The target is a defensin-like protein from Medicago truncatula.

Target sequence: MANHISNCINLLVILATFASVQLTVEGGQCSEIVNRCQGIRCADICNVLHGKSGLGSFCDEFDACTCLFNQDPSSTNVCIIGAGACGNCDLACCNARCGHQFNGVGACVPNPGTVDRCVCAYKS

Starting binder sequence: MSEERKERLEKLEKQIAEIEEMLDNIDPENLKLILKEIKKRLKELKRDNRDFFNSIDMDDPEEFAYVIRLKFRFFDLWDAYYELVEKAKQ

Here is the predicted structure of the unmutated complex.
């Protein structure tokens, strides 16, 4: 189905856009987890939610639909993004990862039947 | 955590737990009616709590972890609902 090819292309575009945004955006870039990707078109959901402020979307390894967007500097909303598994990376490790990557904080969230996931909270 | 945020979290968890219980105890003879009520409750929770899920106090790691766990429980309720809707079409 064409959806698989589109998802691969969208993932590559998101990675390239992510690198470009890091070079051009000063504290406006934000993210949120809005649903699981199972049977859902993540890009469409993110486009509905963020419109012209949208910077892309992706599904992480825990099937979390993640929207990337420009946040209004006056917003007090916290940005949320997955940062891999907690596995042998306990809370201290997850927190350090989130601090390093986003200047944020981390939490290990239970994931039934598999390893806990590391989730970061940060300010844009 | 403020008392206001604690009360809101307890209310949210109760509402999620009630829907979890409804999903676990569906009477097949009332499936369509129960799914309609579950959808209504899920829509209300989504509308009422989107900004709350994004307003986490980053200086309170226990609150952050708790809120994120509730957020993923909420996503799982939507998944369970959609699965049952598909079965009901058969």
């Amino acid at each position: 189905m064409a959806n698989h090819i589109s998802n691969c292309i969208n993932l590559l575009v998101i990675l390239a856009t992510f690198a470009s945004v890091q070079l051009t955006v000063e504290g406006g870039q934000c993210s949120e987890i809005v649903n699981r990707c199972q049977g859902i078109r993540c890009a469409d959901i993110c486009n509905v939610l963020h419109g012209k402020s949208g910077l892309g979307s992706f599904c992480d390894e825990f099937d979390a639909c993640t929207c990337l967007f420009n946040q209004d500097p006056s917003s007090t909303n916290v940005c949320i993004i997955g940062a891999g598994a907690c596995g042998n990376c306990d809370l201290a490790c997850c927190n350090a990862r989130c601090g390093h990557q986003f200047n944020g904080v981390g939490a290990c969230v239970p994931n039934p039947g598999t390893v806990d996931r590391c989730v970061c909270a940060y300010k844009s | 955590m403020s008392e206001e945020r604690k009360e809101r979290l307890e209310k949210l968890e109760k509402q999620i737990a009630e829907i979890e219980e409804m999903l676990d105890n569906i009477d097949p003879e009332n499936l369509k009616l129960i799914l309609k009520e579950i959808k209504k409750r899920l829509k209300e929770l989504k509308r009422d709590n989107r900004d709350f899920f994004n307003s986490i106090d980053m200086d309170d790691p226990e609150e952050f972890a708790y809120v994120i766990r509730l957020k993923f429980r909420f996503f799982d309720l939507w998944d369970a609902y959609y699965e049952l809707v598909e079965k009901a079409k058969q």

All structures here are modeled, and every effect on binding is computed rather than measured.

The first variant, Y82F+E83N, changes two residues in binder helix 3, neither of which has a steady target contact. It is predicted to be advantageous and becomes the template. The pose shifts, with Phe82 lying against target Arg41, Asp44, Ile45 and Val48, and Asn83 hydrogen-bonding to target Arg41. Removing the hydroxyl may let the ring settle on this partly nonpolar patch, although either mutation could be responsible.

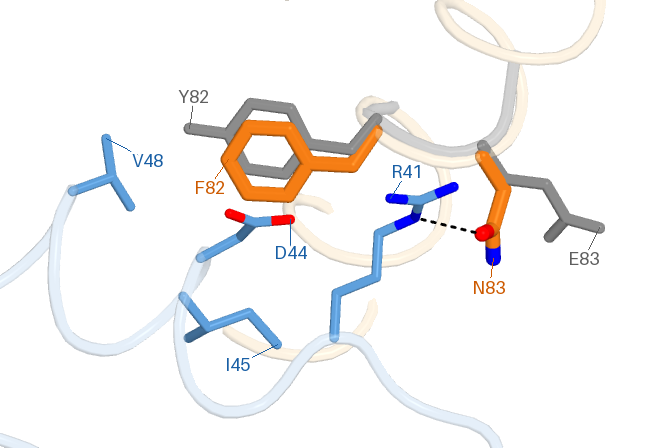
Y82F+E83N near target Arg41, Asp44, Ile45 and Val48, with the old binder laid onto the new pose, old side chains gray, new ones orange and target residues blue. These views use one predicted model apiece and draw its polar contacts as dashes; the discussion ignores those that don't recur across predictions.

In I56F+I68Q+F75Y, binder loop residue Ile56 starts against target Ile80, Ile68 against target Ile80 and Val109, and Phe75 against target Glu32, Val34, Ile45 and Leu49. The variant is expected to be a much weaker binder. Phe56 adds target Val78 and Ala121, but Gln68 loses Ile80, and Tyr75 turns to hydrogen-bond with the target backbone at Ile33 and Val34. Polar glutamine probably suits the hydrophobic surface beneath position 68 poorly.

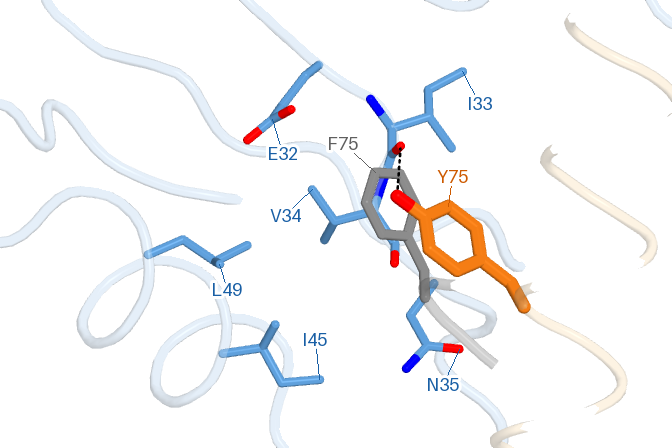
F75Y with target Glu32, Ile33, Val34, Asn35, Ile45 and Leu49.

P61A+F64M+D76F alters binder helix 3, where Pro61 grazes target Ala107, Phe64 covers target Val105–Ala107 and Val119–Ala121, and Asp76 forms a salt bridge with target Arg36. The combination is predicted to be severely damaging. No reliable pose emerges, so the cause cannot be read from contacts.

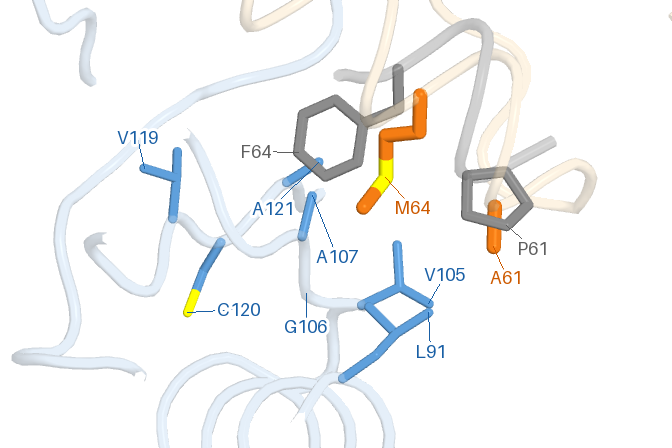
F64M and P61A with target Leu91, Val105–Ala107 and Val119–Ala121.

M58F+A65Y enlarges binder loop residue Met58, which rests on target Val78, Gly104, Val105, Ala121 and Lys123, and Ala65, which skims target Ala107–Val109. Both together are predicted to be tolerated, without gain, and the template is kept. Phe58 adds target Tyr122, and Tyr65 meets Ala107–Val109 more fully. Both sites appear to have room for a ring without needing one.

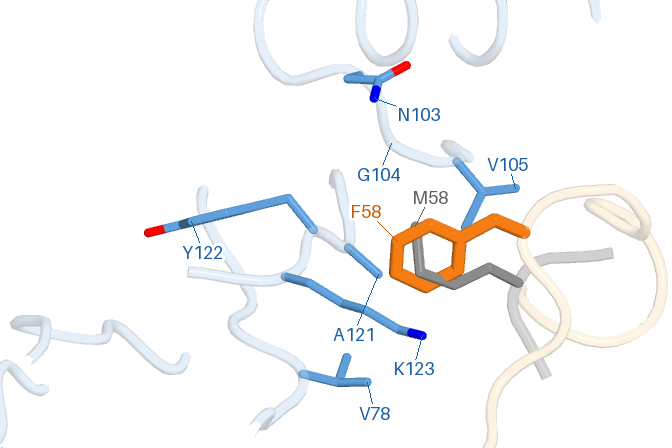
M58F with target Val78, Gly104, Val105 and Ala121–Lys123.

N54D+F75L+E86D affects binder Asn54, which touches target Asn77 and shares a backbone hydrogen bond with target Val78. It also replaces Phe75, on the target's Val34 and Leu49 patch, and Glu86, at the fringe of target Arg41. The result is computed to be highly unfavorable. The binder cannot be placed with confidence, though a smaller side chain at 75 could plausibly leave that patch underfilled.

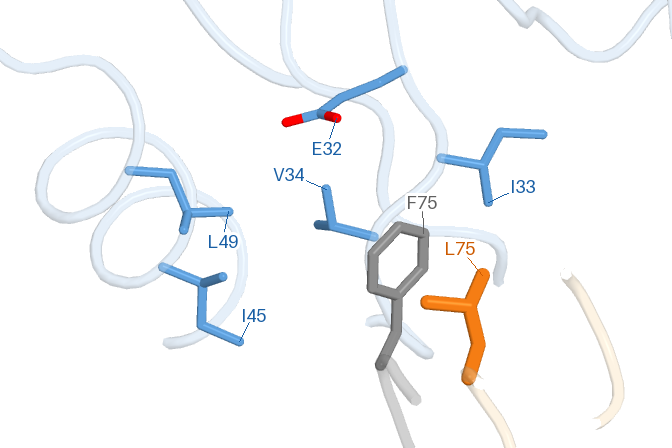
F75L with target Glu32, Ile33, Val34, Ile45 and Leu49.

In M22Y+K46Q+E86D, binder Met22 in helix 1 has no lasting target contact, Lys46 in helix 2 hydrogen-bonds to the backbone of target Val48, and Glu86 only brushes target Arg41. This variant is predicted to stabilize the complex greatly and is adopted as the template. Tyr22 stays out of the interface, Gln46 keeps the hydrogen bond and adds target Leu49, and Asp86 forms a salt bridge with Arg41. The shorter acid may position its charge better, but its contribution is not isolated.

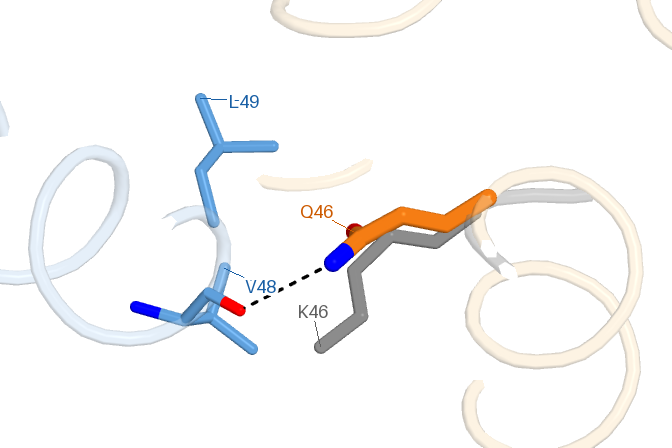
K46Q with target Val48 and Leu49.

D76S+D79F+F82M removes binder Asp76 and Asp79, both paired with target Arg36, along with the Phe82 ring on target Ile45 and Val48. Asp79 also contacts target Ile40 and the Arg41 backbone. A far weaker binder is expected. No dependable pose is found, perhaps because Arg36 loses both of its acidic partners.

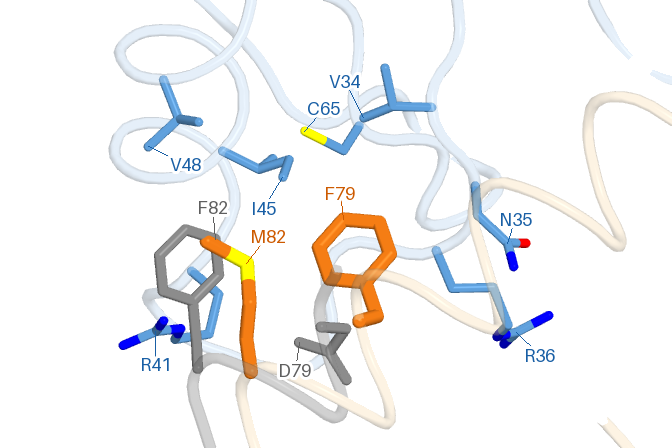
D79F and F82M with target Val34–Arg36, Arg41, Ile45 and Val48.

D59Y+F72Y changes binder loop residue Asp59, which has no regular partner, and Phe72, which sits on target Ile33–Asn35 and Val109. The pair is predicted to destabilize the complex sharply. The model gives no trustworthy placement. A hydroxyl may be awkward at position 72, but an effect of Tyr59 on the loop cannot be excluded.

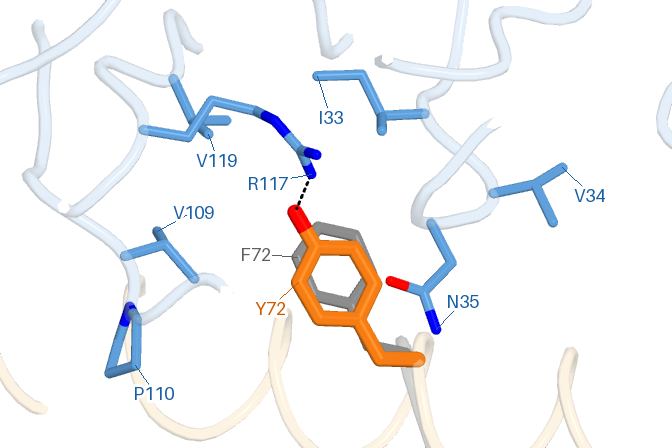
F72Y with target Ile33–Asn35, Val109, Pro110 and Arg117.

F64M+K71L+F82K replaces binder Phe64 on the target strands around Val105 and Val119, Lys71 in its salt bridge with target Glu32, and Phe82 on the target helix. It is computed to be very unfavorable. In a shifted pose, Met64 covers less surface, Leu71 loses the bridge, and Lys82 merely skims target Gln38 and Gly39. Lysine is probably ill suited to a hydrophobic site beside target Arg41.

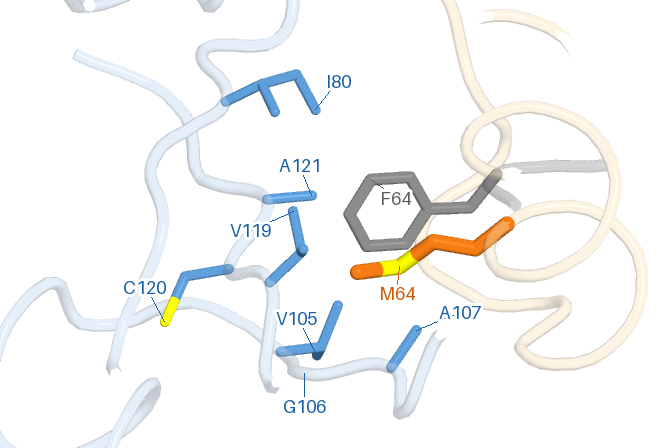
F64M with target Ile80, Val105–Ala107 and Val119–Ala121.

With A65K+I68M, the residues replaced are binder Ala65, lightly touching target Ala107 and Val109, and Ile68, seated on target Ile80 and Val109. Binding is expected to be much weaker. Lys65 reaches target Pro110 and Met68 adds target Val119, while binder Phe82 loses target Ile45. The local contacts do not explain the drop, though flexible methionine may seat the helix less firmly than isoleucine.

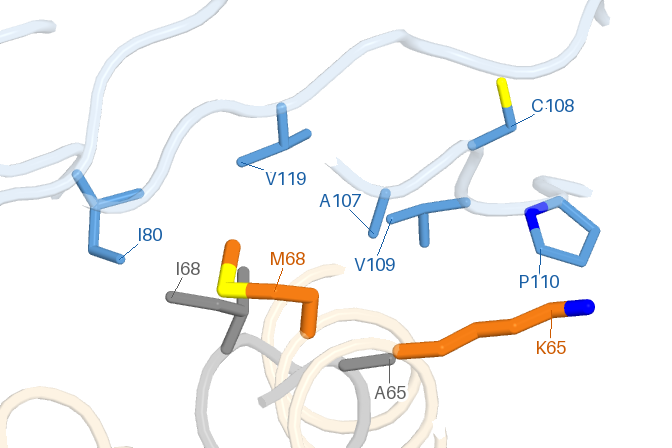
I68M and A65K with target Ile80, Ala107–Pro110 and Val119.

Q46K+F74Y+F82L alters binder Gln46, which engages target Val48 and Leu49, Phe74, at the edge of Leu49, and Phe82, which spans target Arg41 to Val48. The set is predicted to be strongly damaging. Lys46 loses the hydrogen bond, Tyr74 has no steady partner, and Leu82 gains a hydrogen bond to Arg41 through its backbone but misses Val48. Together these probably loosen the hold on the target helix.

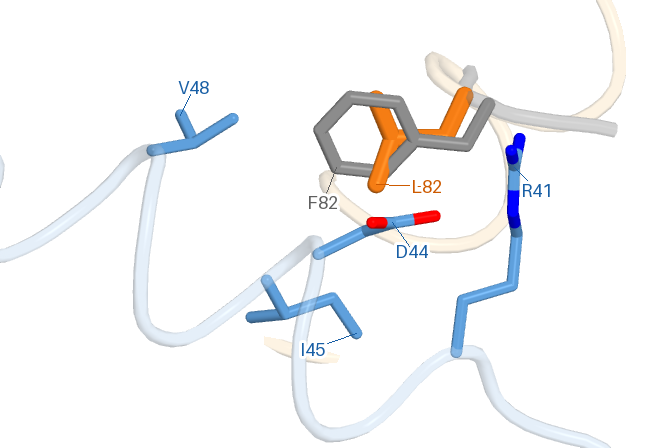
F82L with target Arg41, Asp44, Ile45 and Val48.

I56L+F64I+D76Q changes binder Ile56, in slight contact with target Val78 and Ile80, the broadly engaged Phe64, and Asp76, paired with target Arg36. The variant is predicted to be tolerated, with little net change, and is not carried forward. Leu56 rests on Val78, Ile64 retains only target Ala121, and Gln76 gives up the salt bridge. Neither Phe64 nor Asp76 seems indispensable, possibly because binder Ile68 now reaches target Val119 and Asp79 still pairs with Arg36.

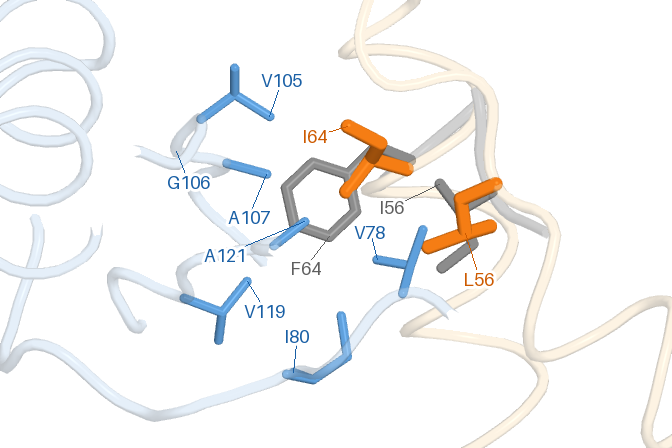
F64I and I56L with target Val78, Ile80, Val105–Ala107, Val119 and Ala121.

F72D+F75M+D86N removes the binder rings flanking target Val34 and the Asp86 salt bridge to target Arg41. A large destabilization of the complex is predicted. The binder moves, Asp72 pairs with target Arg36 and Arg117, Met75 lies along target Ile33–Arg36, and Asn86 disengages. The new ion pairs apparently cannot make up for the lost aromatic packing and the original bridge.

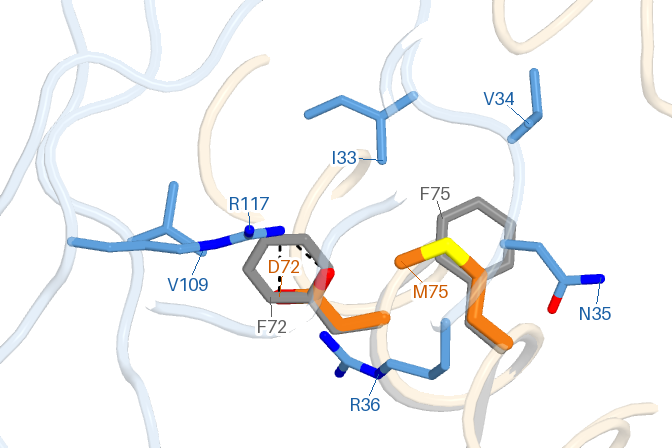
F75M and F72D with target Ile33–Arg36, Val109 and Arg117, the old binder laid onto the new pose.

In F64Y+A65R+F72Y, binder Phe64 starts on the target's Val105 and Val119 strands, Ala65 beside target Ala107, and Phe72 on target Ile33–Asn35 and Val109. The outcome is computed to be markedly unfavorable. The pose changes, leaving Tyr64 on Val109 alone, Arg65 on target Pro110, and Tyr72 hydrogen-bonded to target Asn35 and Arg117. Binder Asn54 also loses its backbone bond to target Val78, suggesting that the added polar groups favor a poorer alignment.

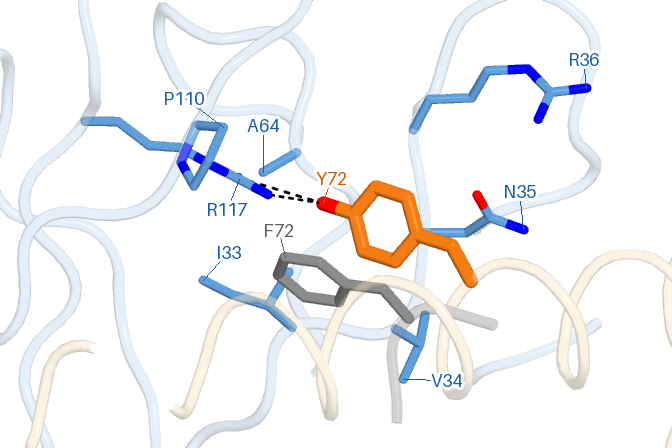
F72Y with target Ile33–Arg36, Pro110 and Arg117.

Q46G+F64Y strips the binder side chain that meets target Val48 and Leu49 and adds a hydroxyl to the ring over target Val105 and Val119. This too is expected to be a far weaker binder. No credible pose results. Glycine may weaken helix 2, and the hydroxyl may lack a partner on that nonpolar surface.

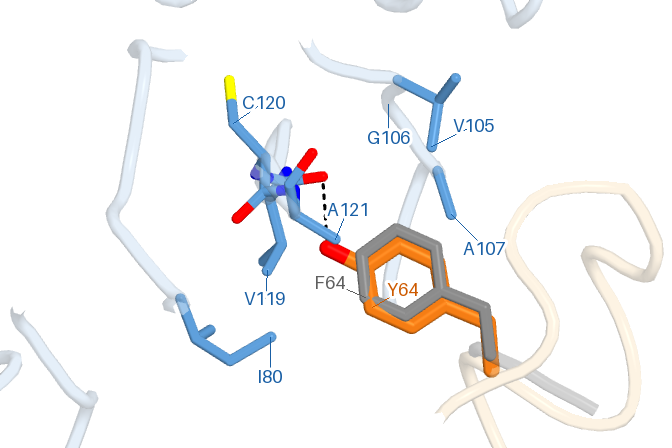
F64Y with target Ile80, Val105–Ala107 and Val119–Ala121.

N54H+K71R+F82Y affects binder Asn54 at target Asn77 and Val78, Lys71 at target Glu32, and Phe82 at target Ile45 and Val48. It is predicted to be heavily damaging. His54 preserves its contacts, but the pose shifts, Arg71 fails to pair with Glu32, and Tyr82 leaves the target. Tyrosine was also disengaged in the starting design, supporting the inference that this site disfavors the hydroxyl.

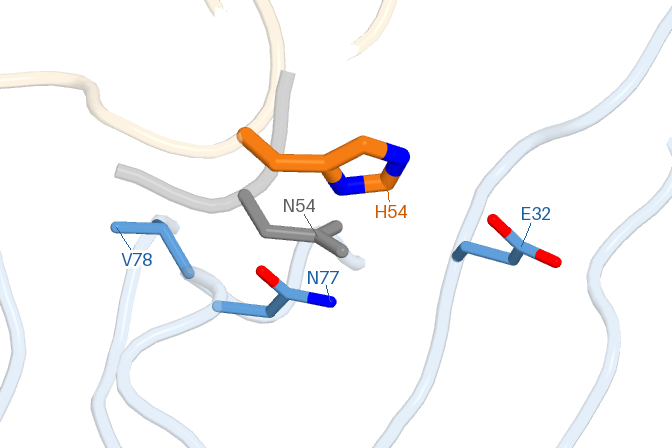
N54H with target Glu32, Asn77 and Val78.

I56F+P61Q+F75Y changes binder Ile56, which grazes target Val78 and Ile80, Pro61, which has no steady contact, and Phe75, on target Glu32, Val34 and Leu49. The variant is expected to be a stronger binder and becomes the template. Phe56 settles onto Val78 and Ile80, Gln61 reaches target Leu91, and Tyr75 keeps its packing while hydrogen-bonding to Glu32. Since I56F and F75Y earlier accompanied I68Q, suspicion for that loss falls on Gln68, although the template then differed and P61Q was absent.

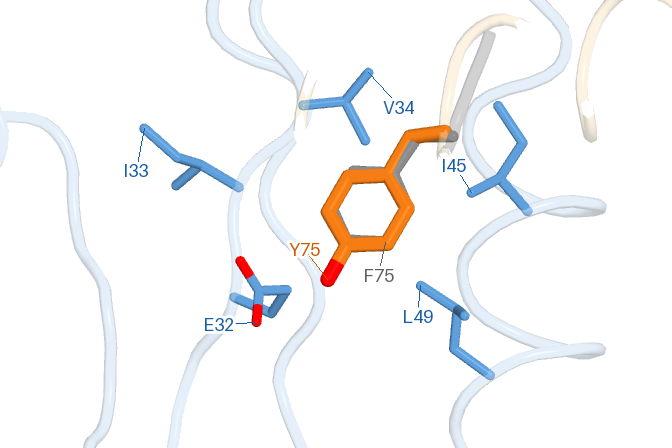
F75Y with target Glu32, Ile33, Val34, Ile45 and Leu49.

K43A+A65G trims binder Lys43, marginally touching target Val48, and Ala65, now without a steady partner. The effect is predicted to be neutral, and the template stands. Neither new residue engages the target, consistent with both positions being peripheral.

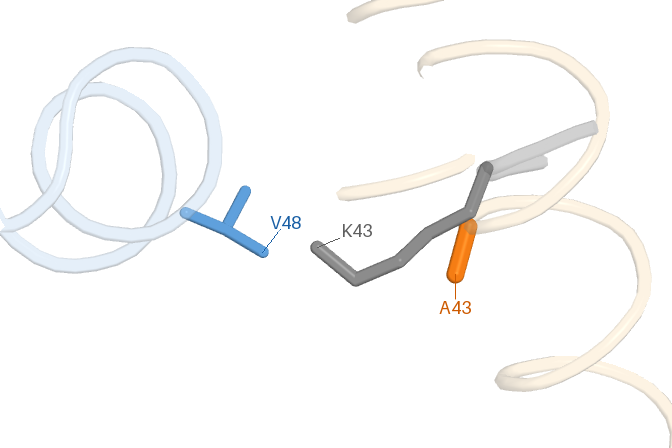
K43A with target Val48.

Q46V+N54T+D79F replaces binder Gln46, now only brushing target Leu49, Asn54 at target Asn77 and Val78, and Asp79, which ties together target Arg36, Ile40 and Arg41. The change is computed to be strongly unfavorable. Val46 makes no contact, and Thr54 retains the backbone bond. Phe79 lies against target Gln38 and Arg41 but forfeits the salt bridge and hydrogen bond, the likeliest source of the loss.

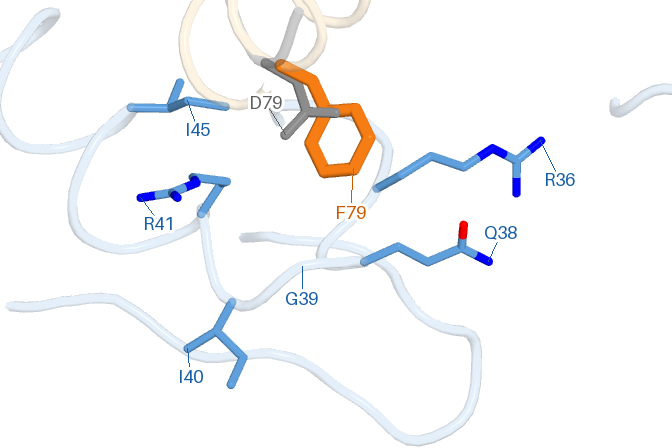
D79F with target Arg36, Gln38–Arg41 and Ile45.

The best design overall carries M22Y+K46Q+I56F+P61Q+F75Y+Y82F+E83N+E86D. It is expected to be a much stronger binder than the starting design, and its interface is modeled with confidence.

Final binder sequence: MSEERKERLEKLEKQIAEIEEYLDNIDPENLKLILKEIKKRLKELQRDNRDFFNSFDMDDQEEFAYVIRLKFRFYDLWDAYFNLVDKAKQ

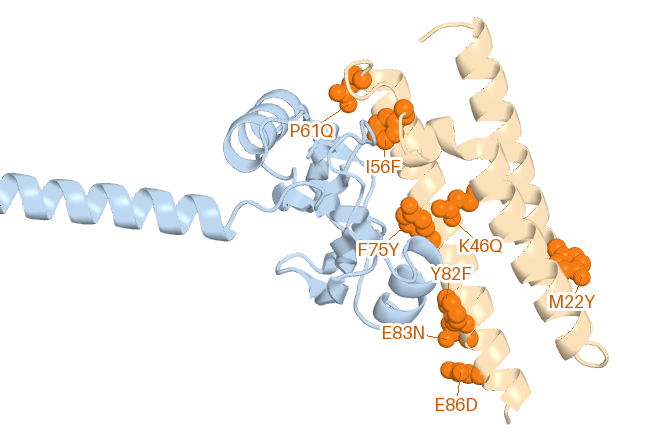
The whole final complex, with the target pale blue, the binder pale orange and side chains that differ from the start as orange spheres.

For this target, the predictions favor a long hydrophobic face on binder helix 3, supported by complementary charges. Binder Phe64 and Ile68 cover the target strands around Ile80, Val105, Val109 and Val119, with isoleucine also tolerated at 64. Binder Phe72 and an aromatic residue at 75 flank target Val34, while Trp78 and Phe82 meet the target helix at Val48. Hydrophobic loop residues at binder positions 56 and 58 cover target Val78, next to the backbone bond from binder Asn54. The favored charge pairs join binder Lys71 to target Glu32, Asp79 to target Arg36, and Asp86 to target Arg41.

Binder positions 43 and 76 appear more forgiving, and 65 accepts glycine or tyrosine. The predictions argue against tyrosine at 64, 72 or 82, smaller side chains at 75 or 82, replacing Ile68 or Lys71, basic residues at 65, and losing the acid at 79. Because mutations were always combined, each of these preferences remains an inference.